Nanobody variants against the sulfurtransferase complex subunit TusC from Motilimonas

Target, sulfurtransferase complex subunit TusC (possibly one domain of it): MKLAILNTQAPHGNANARESLDAVLALSAFTEQLTVLFSGDGVYQLQPNQQPQAIMQRHIEPMFKLLDLYDVESVFVSLEDCQQRHLDPTQLAIPVTALSASDFNQVLQQQQYLIKF

Starting binder, a nanobody (VHH) numbered sequentially along the chain: QVQLVETGGGLVQAGGSLRLSCAASGNISSIKVFGWFRQAPGKQRELVAAIFSSGVELYADSVKGRFTISRDNTKGSVYLQMNSLKPEDTAVYYCAAAGRYGGYTGELYWGRGTQVTVSS

In silico complex, binder last:
Amino acid sequence: MKLAILNTQAPHGNANARESLDAVLALSAFTEQLTVLFSGDGVYQLQPNQQPQAIMQRHIEPMFKLLDLYDVESVFVSLEDCQQRHLDPTQLAIPVTALSASDFNQVLQQQQYLIKF
Amino acid sequence: QVQLVETGGGLVQAGGSLRLSCAASGNISSIKVFGWFRQAPGKQRELVAAIFSSGVELYADSVKGRFTISRDNTKGSVYLQMNSLKPEDTAVYYCAAAGRYGGYTGELYWGRGTQVTVSS
Repeated sequence: MKLAILNTQAPHGNANARESLDAVLALSAFTEQLTVLFSGDGVYQLQPNQQPQAIMQRHIEPMFKLLDLYDVESVFVSLEDCQQRHLDPTQLAIPVTALSASDFNQVLQQQQYLIKF
Repeated sequence: QVQLVETGGGLVQAGGSLRLSCAASGNISSIKVFGWFRQAPGKQRELVAAIFSSGVELYADSVKGRFTISRDNTKGSVYLQMNSLKPEDTAVYYCAAAGRYGGYTGELYWGRGTQVTVSS
């Protein structure tokens, strides 16, 4: 089953961001075809948790690093949303593939299931 | 652990309805997602619907609009209301449950399954 989780909201002030992380980890038990995407303010979830004043002080980064342990290789981010927010996709907390708007939409259209957070 | 017992399967004519129930017992406080899976003869087991502790619901395209998953958070019971049943829905239906780190820790539990048969 091809299943995608789309993260659209900023971390740490939003229960949806934490619930998205719980869903990703739990769903890894149900399918091996899991795709995780970040767009809009969701791209902020990928900022490194290195700054004491950063709003991303919750332990979201360690949970997403478990994706690599489970061989979840399909982790995508919107290039445009990163650029608009002055984020460099190569400097994020986990390895991601930055996609153009057209490629991002193509990935979404290929999914049998989409859960938006 | 966690033990899962499915009930409510049976024989029904096309267009009919069934309601499956899954009774969960044991240490259910750690469960983050319940799911219903099905396996038809000669096919692989597939996810039909899932419900998260947050209340978020997920459905396979083939059942969207016809099936509804729900959960009684106080009892840990999970239900699958199946409407407008088709012969293609014939399968053994399994309840499944996973903890927060289910894929990582191996906290994945399965029921024994209940047969659903939809006659034309």

The structures and the binding outcomes below are all computed predictions; none of them was measured.

1. Regarding the target, the G106V variant was predicted to be about as good a binder as the starting design, which stayed the working design. Position 106 is in CDR3. The starting binder had no reliably modelled placement on the target, so there were no old contacts to compare. In the variant, V106 sat against the target's L25 and Y70, and its backbone hydrogen-bonded to Y70. Valine offers a nonpolar side chain where glycine has none, which plausibly suits L25, but the contacts don't explain why the prediction failed to move.

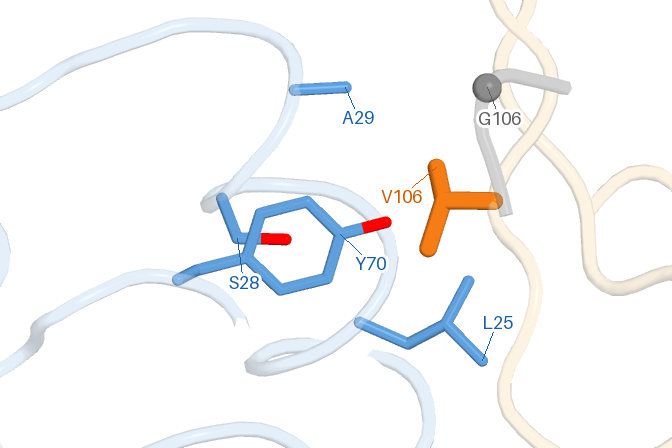
Close-up of G106V, with the old side chain gray, the new one orange and the target's L25, S28, A29 and Y70 blue. The close-ups each come from a single predicted structure, whose polar contacts are dashed; only those that persist from model to model count as bonds in the text.

2. If this binder was edited by V33A/G106V, it was expected to bind the target about as strongly as before, so the working design was unchanged. V106 in CDR3 made the same contacts with the target's L25 and Y70, including the backbone hydrogen bond. A33, in CDR1, only grazed the target's A26 and F30. Alanine is smaller than valine and probably had little to reach them with, though V33 had no dependable starting placement for comparison.

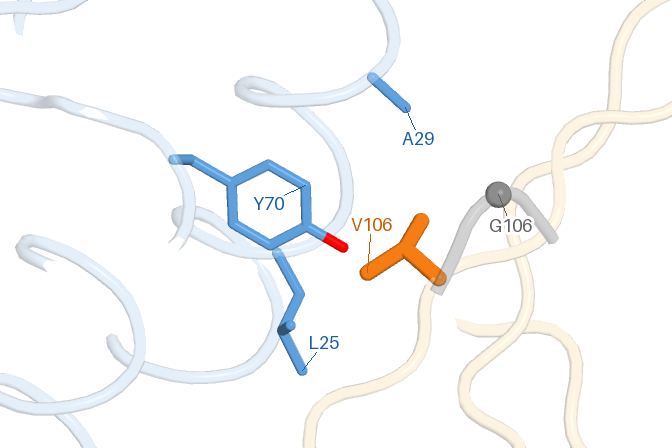
Close-up of G106V from the V33A/G106V variant, with the target's L25, A29 and Y70 drawn.

3. For binding to the target, Y59R/Y101D was predicted to be detrimental, and it was not carried forward. Y59 is in CDR2 and Y101 in CDR3. Neither the old nor the new residues could be placed with confidence, so no contact explains the drop. The pair swapped two aromatic side chains for a positive and a negative one, which may have cost useful nonpolar surface. The two mutations can't be separated here.

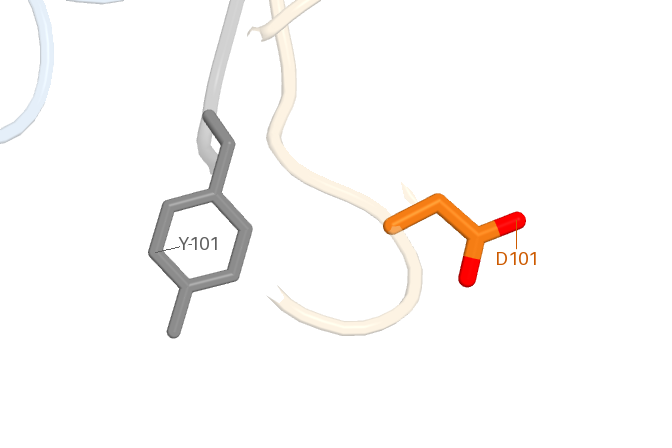
Close-up of Y101D, with the old binder laid onto the new pose and no target residue near enough to be drawn.

4. G102P probably impaired binding, according to the prediction, and the working design stayed as it was. The position is in CDR3, and no trustworthy contacts were modelled for either residue. Proline restricts the backbone far more than glycine does, so a stiffened loop is a reasonable suspicion, but only that.

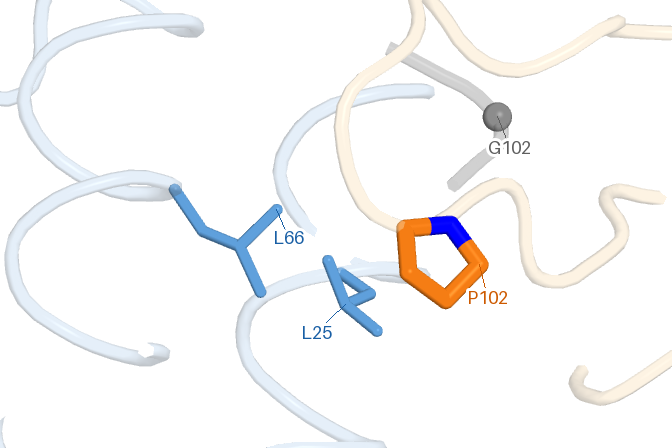
Close-up of G102P, with the old binder laid onto the new pose and the target's L25 and L66 drawn.

5. For Y104G, the model expected binding to fall, so the mutation was dropped. Y104 is another CDR3 residue. Glycine removed its whole aromatic side chain, which may have mattered in this background. With no reliable placement before or after, the contacts can't say what was lost.

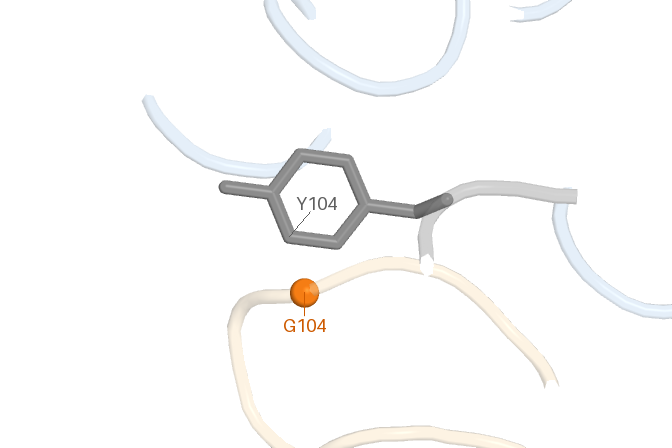
Close-up of Y104G, with the old binder laid onto the new pose and no target residue near enough to be drawn.

6. Regarding the target, the A98H variant was predicted to be a worse binder than the working design, which was retained. A98 is in CDR3. Histidine is much larger and more polar than alanine, so crowding is one possible reason. Neither residue had a dependable set of contacts to confirm it.

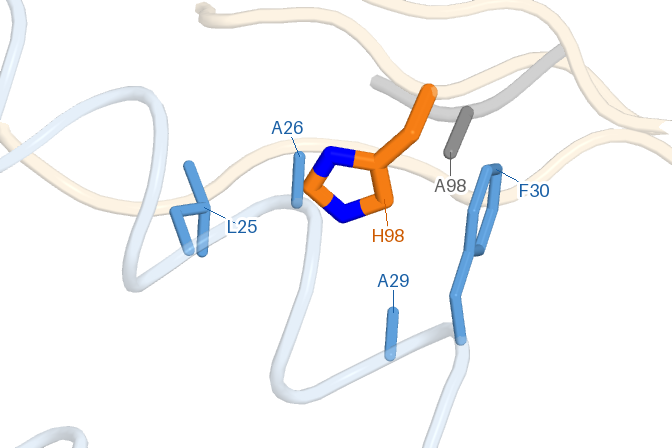
Close-up of A98H, with the target's L25, A26, A29 and F30 drawn.

7. If this binder was edited by A98D/Y101F, it was expected to bind the target less strongly, and the working design did not change. Both positions are in CDR3, and neither was confidently placed against the target in either version. A98D introduced a negative charge, while Y101F merely removed a hydroxyl. The charge looks like the more disruptive change chemically, but the variant doesn't isolate it.

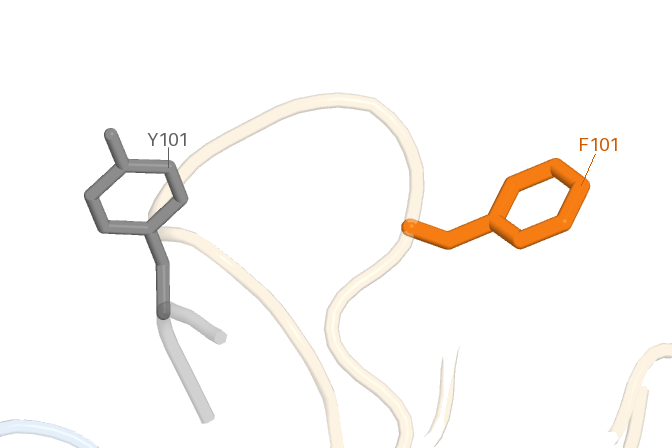
Close-up of Y101F from the A98D/Y101F variant, with the old binder laid onto the new pose and no target residue near enough to be drawn.

8. For binding to the target, G35Y/A96Y was predicted to be detrimental, so neither mutation was kept. G35 is in CDR1 and A96 in CDR3. Two very small residues became two large aromatic ones, and the added bulk may have been hard to accommodate. No firm contacts were available on either side of the change, and the pair leaves the blame unassigned.

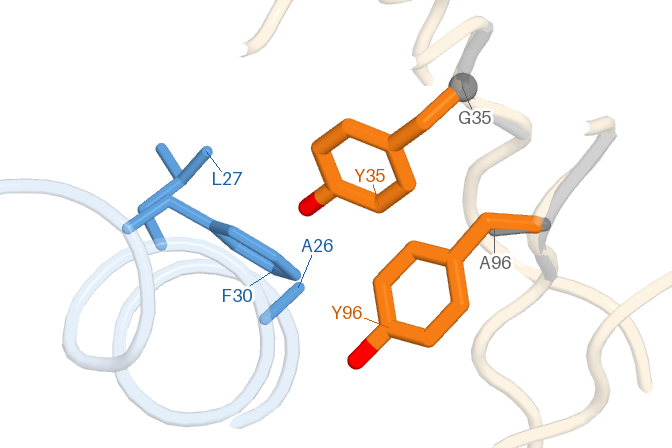
Close-up of G35Y/A96Y, with the old binder laid onto the new pose and the target's A26, L27 and F30 drawn.

9. L58K probably impaired binding, by the same kind of prediction, and the working design stood. This CDR2 position went from a nonpolar side chain to a long, positively charged one. Losing nonpolar character is a plausible cause, although neither L58 nor K58 could be assigned contacts with confidence.

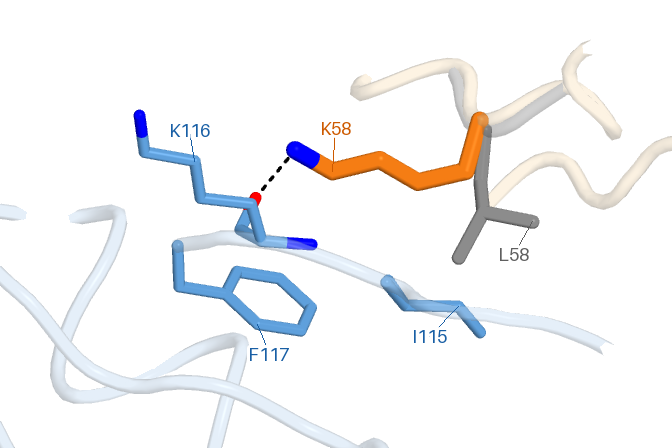
Close-up of L58K, with the old binder laid onto the new pose and the target's I115, K116 and F117 drawn.

10. For G99V, the model expected binding to fall, and the mutation was not carried forward. G99 is in CDR3. Valine adds a branched side chain and leaves the backbone less free than glycine does, which may have disturbed the loop. The modelled contacts were too uncertain to test that idea.

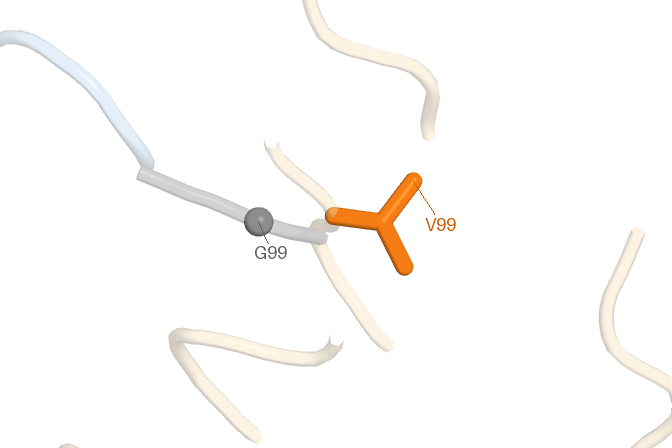
Close-up of G99V, with no target residue near enough to be drawn.

11. Regarding the target, the L108V variant was predicted to be about as good a binder as the working design, which was kept. L108 is near the end of CDR3. Leucine and valine are both nonpolar and differ modestly in size, so a small effect is chemically reasonable. Neither had a reliably modelled set of contacts.

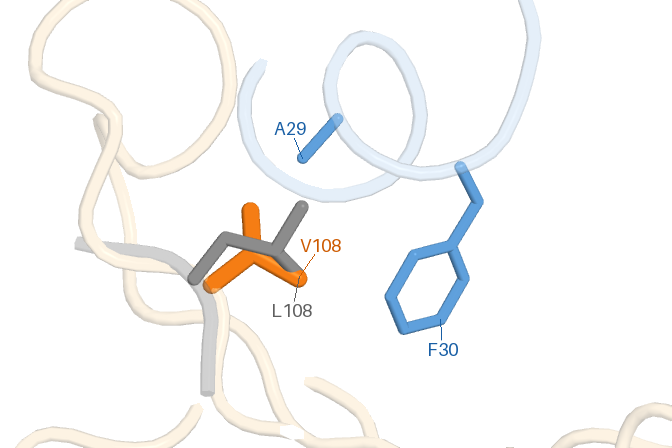
Close-up of L108V, with the target's A29 and F30 drawn.

12. If this binder was edited by F52I/G106V, it was expected to bind the target far more strongly, and this variant became the working design. I52, in CDR2, nestled against the target's L27 and I115. V106, in CDR3, again met L25 and Y70, with its backbone hydrogen-bonded to Y70. Isoleucine's compact nonpolar side chain plausibly suits L27 and I115 better than a larger phenylalanine. G106V alone had been predicted neutral, so F52I seems to matter, but it was never tested alone and the two may work together.

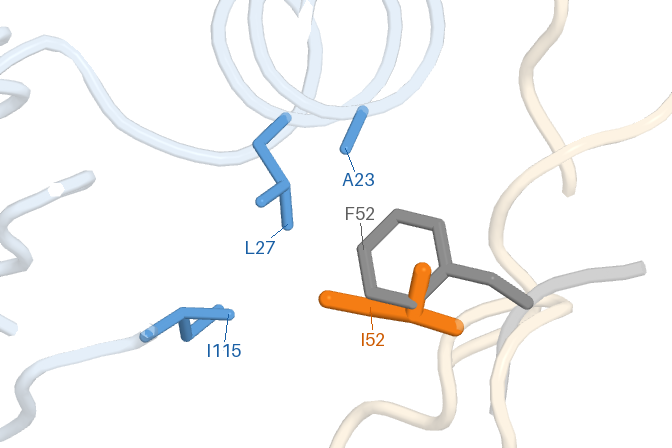
Close-up of F52I from the F52I/G106V variant, with the target's A23, L27 and I115 drawn.

13. For binding to the target, Y104W/L108W was predicted to be strongly detrimental, and the working design was left alone. In that design, Y104 lay against the target's L66, and L108 against A29 and F30. With both CDR3 residues changed to tryptophan, neither could be placed reliably. Tryptophan is larger than either original residue, so poor fit is a likely explanation, but the variant doesn't show which mutation did the damage.

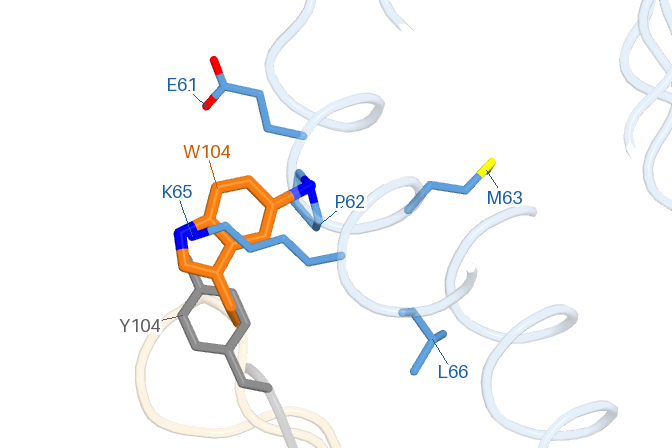
Close-up of Y104W from the Y104W/L108W variant, with the target's E61, P62, M63, K65 and L66 drawn.

14. R100V probably improved binding, as predicted, and was carried into the working design. In CDR3, R100 had formed a salt bridge with the target's D22. V100 gave that up and rested against D22, L25 and A26, while the binder's K32 gained contact with A26. Nonpolar valine probably suits L25 and A26 well enough to outweigh the lost charge pairing.

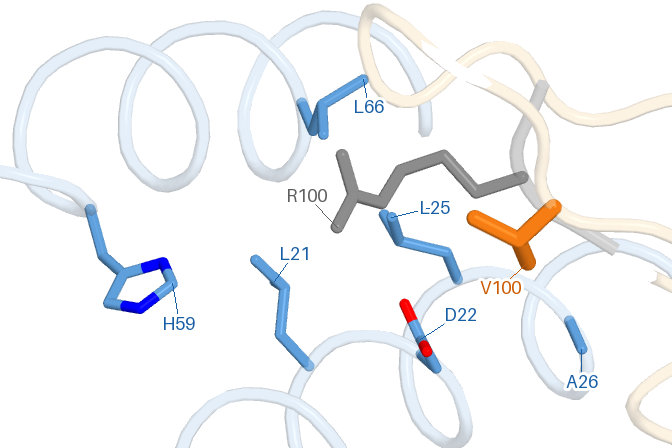
Close-up of R100V, with the target's L21, D22, L25, A26, H59 and L66 drawn.

15. For G35Y/T105W, the model expected binding to fall sharply, so the working design was unchanged. G35 in CDR1 had brushed the target's F30, and T105 in CDR3 had just reached Y70. Their replacements had no dependable placement. Two bulky aromatics where contact had been slight may have forced the surfaces apart, though the mutations weren't tested separately.

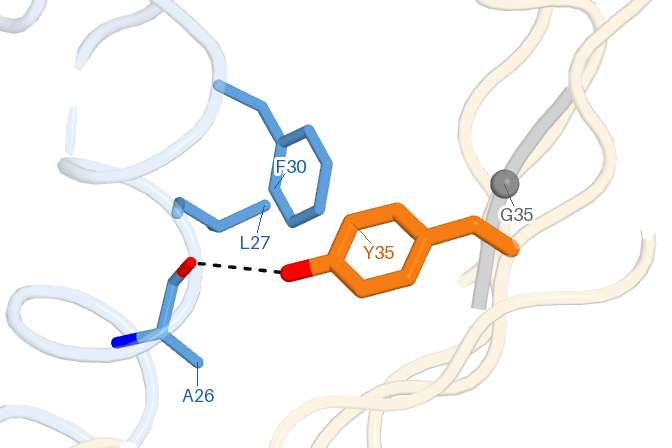
Close-up of G35Y from the G35Y/T105W variant, with the target's A26, L27 and F30 drawn.

16. Regarding the target, the I52A variant was predicted to be a worse binder than the working design, which kept its isoleucine. I52 in CDR2 had been in close contact with the target's L27 and I115. A52 only skimmed I115, and the neighbouring L58 also lost its contact with I115. Alanine is probably too small to fill this nonpolar spot.

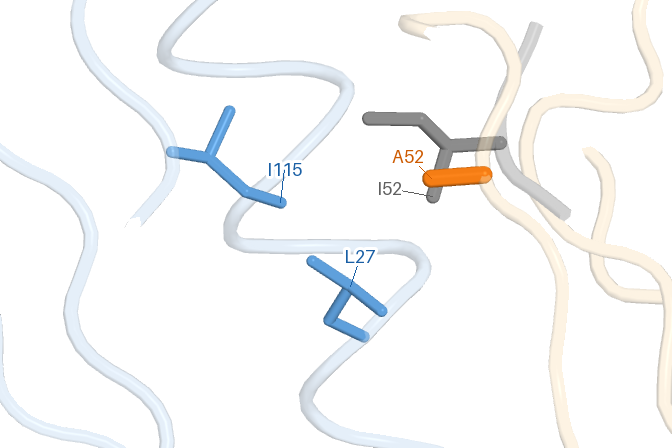
Close-up of I52A, with the target's L27 and I115 drawn.

17. If this binder was edited by Y104G, it was expected to bind the target more strongly, and the mutation entered the working design. Y104 in CDR3 had leaned on the target's L66. G104 made only faint contact with L25, L66 and Y70. Those contacts don't explain the gain. The same mutation had been predicted harmful in the starting design, so its effect appears to depend on the surrounding sequence.

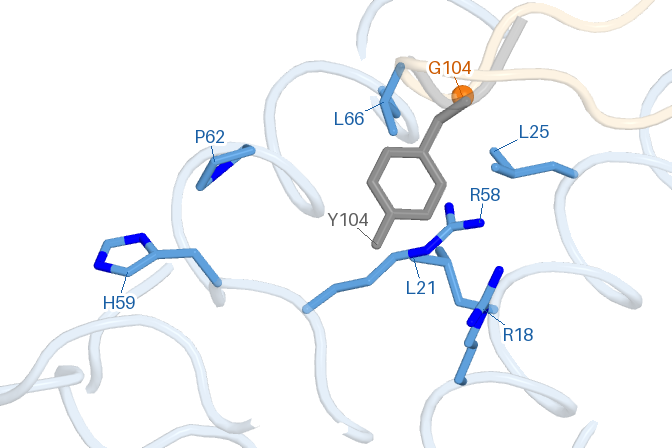
Close-up of Y104G, with the target's R18, L21, L25, R58, H59, P62 and L66 drawn.

18. For binding to the target, L58F was predicted to be roughly neutral, and L58 was kept. Both side chains, in CDR2, lay against the target's M1, L3, Y113 and I115. The binder's V56 lost its contact with I115. Phenylalanine is also nonpolar, which probably explains why it was tolerated, but its extra size brought no predicted benefit.

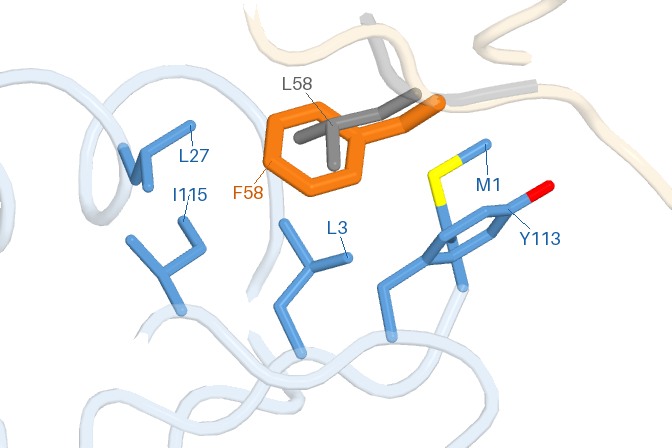
Close-up of L58F, with the target's M1, L3, L27, Y113 and I115 drawn.

19. G104D probably made little difference to binding, by prediction, and G104 stayed in the working design. In CDR3, D104 rested against the target's L66 and its backbone hydrogen-bonded to Y70, where G104 had made only light contact. A charged side chain is a poor match for leucine, which may have offset the added contacts.

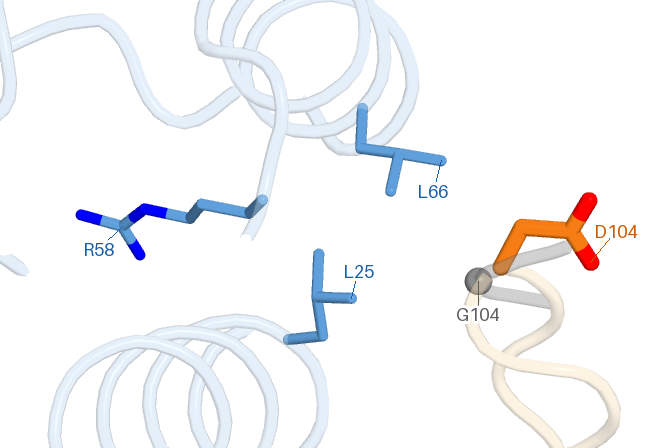
Close-up of G104D, with the target's L25, R58 and L66 drawn.

The best design overall was the Y104G variant from paragraph 17, which carried F52I, R100V, Y104G and G106V. It was predicted to bind far more strongly than the starting design, with moderate confidence in its modelled interface.

Final design: QVQLVETGGGLVQAGGSLRLSCAASGNISSIKVFGWFRQAPGKQRELVAAIISSGVELYADSVKGRFTISRDNTKGSVYLQMNSLKPEDTAVYYCAAAGVYGGGTVELYWGRGTQVTVSS

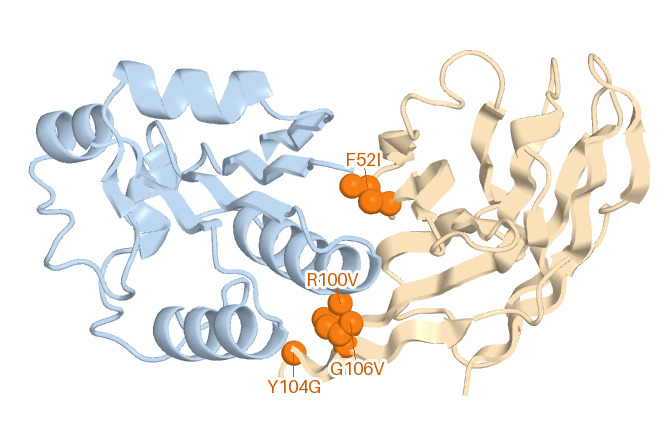
The whole final complex, with the target pale blue, the binder pale orange and the side chains that differ from the start as orange spheres.

For this target, the predictions favor a mostly nonpolar binding face. In CDR2, they favor isoleucine at 52, against the target's L27 and I115; alanine there was too little. Position 58 wants a nonpolar side chain against M1, L3, Y113 and I115: leucine and phenylalanine came out about equal, while lysine did worse in the starting design. In CDR3, V100 was favored over arginine beside D22, L25 and A26, while K32 in CDR1 kept a salt bridge with D22. V106 met L25 and Y70, but its own contribution is unsettled.

L108 sat against the target's A29 and F30. Valine was tolerated there in the starting design; tryptophan was tried only alongside Y104W, in a variant that fared far worse. Position 104 depended on context: glycine hurt at first and helped later, and aspartate then added nothing.

The predictions also advise caution with bulk at G35, and with large or charged residues at A98, which lay close to A26 and F30 in the final model. Both G35Y variants and the A98D variant carried a second mutation, so only A98H is a clean result. G99V and G102P were unfavorable too, but only in the starting design, where the contacts were too uncertain to say why.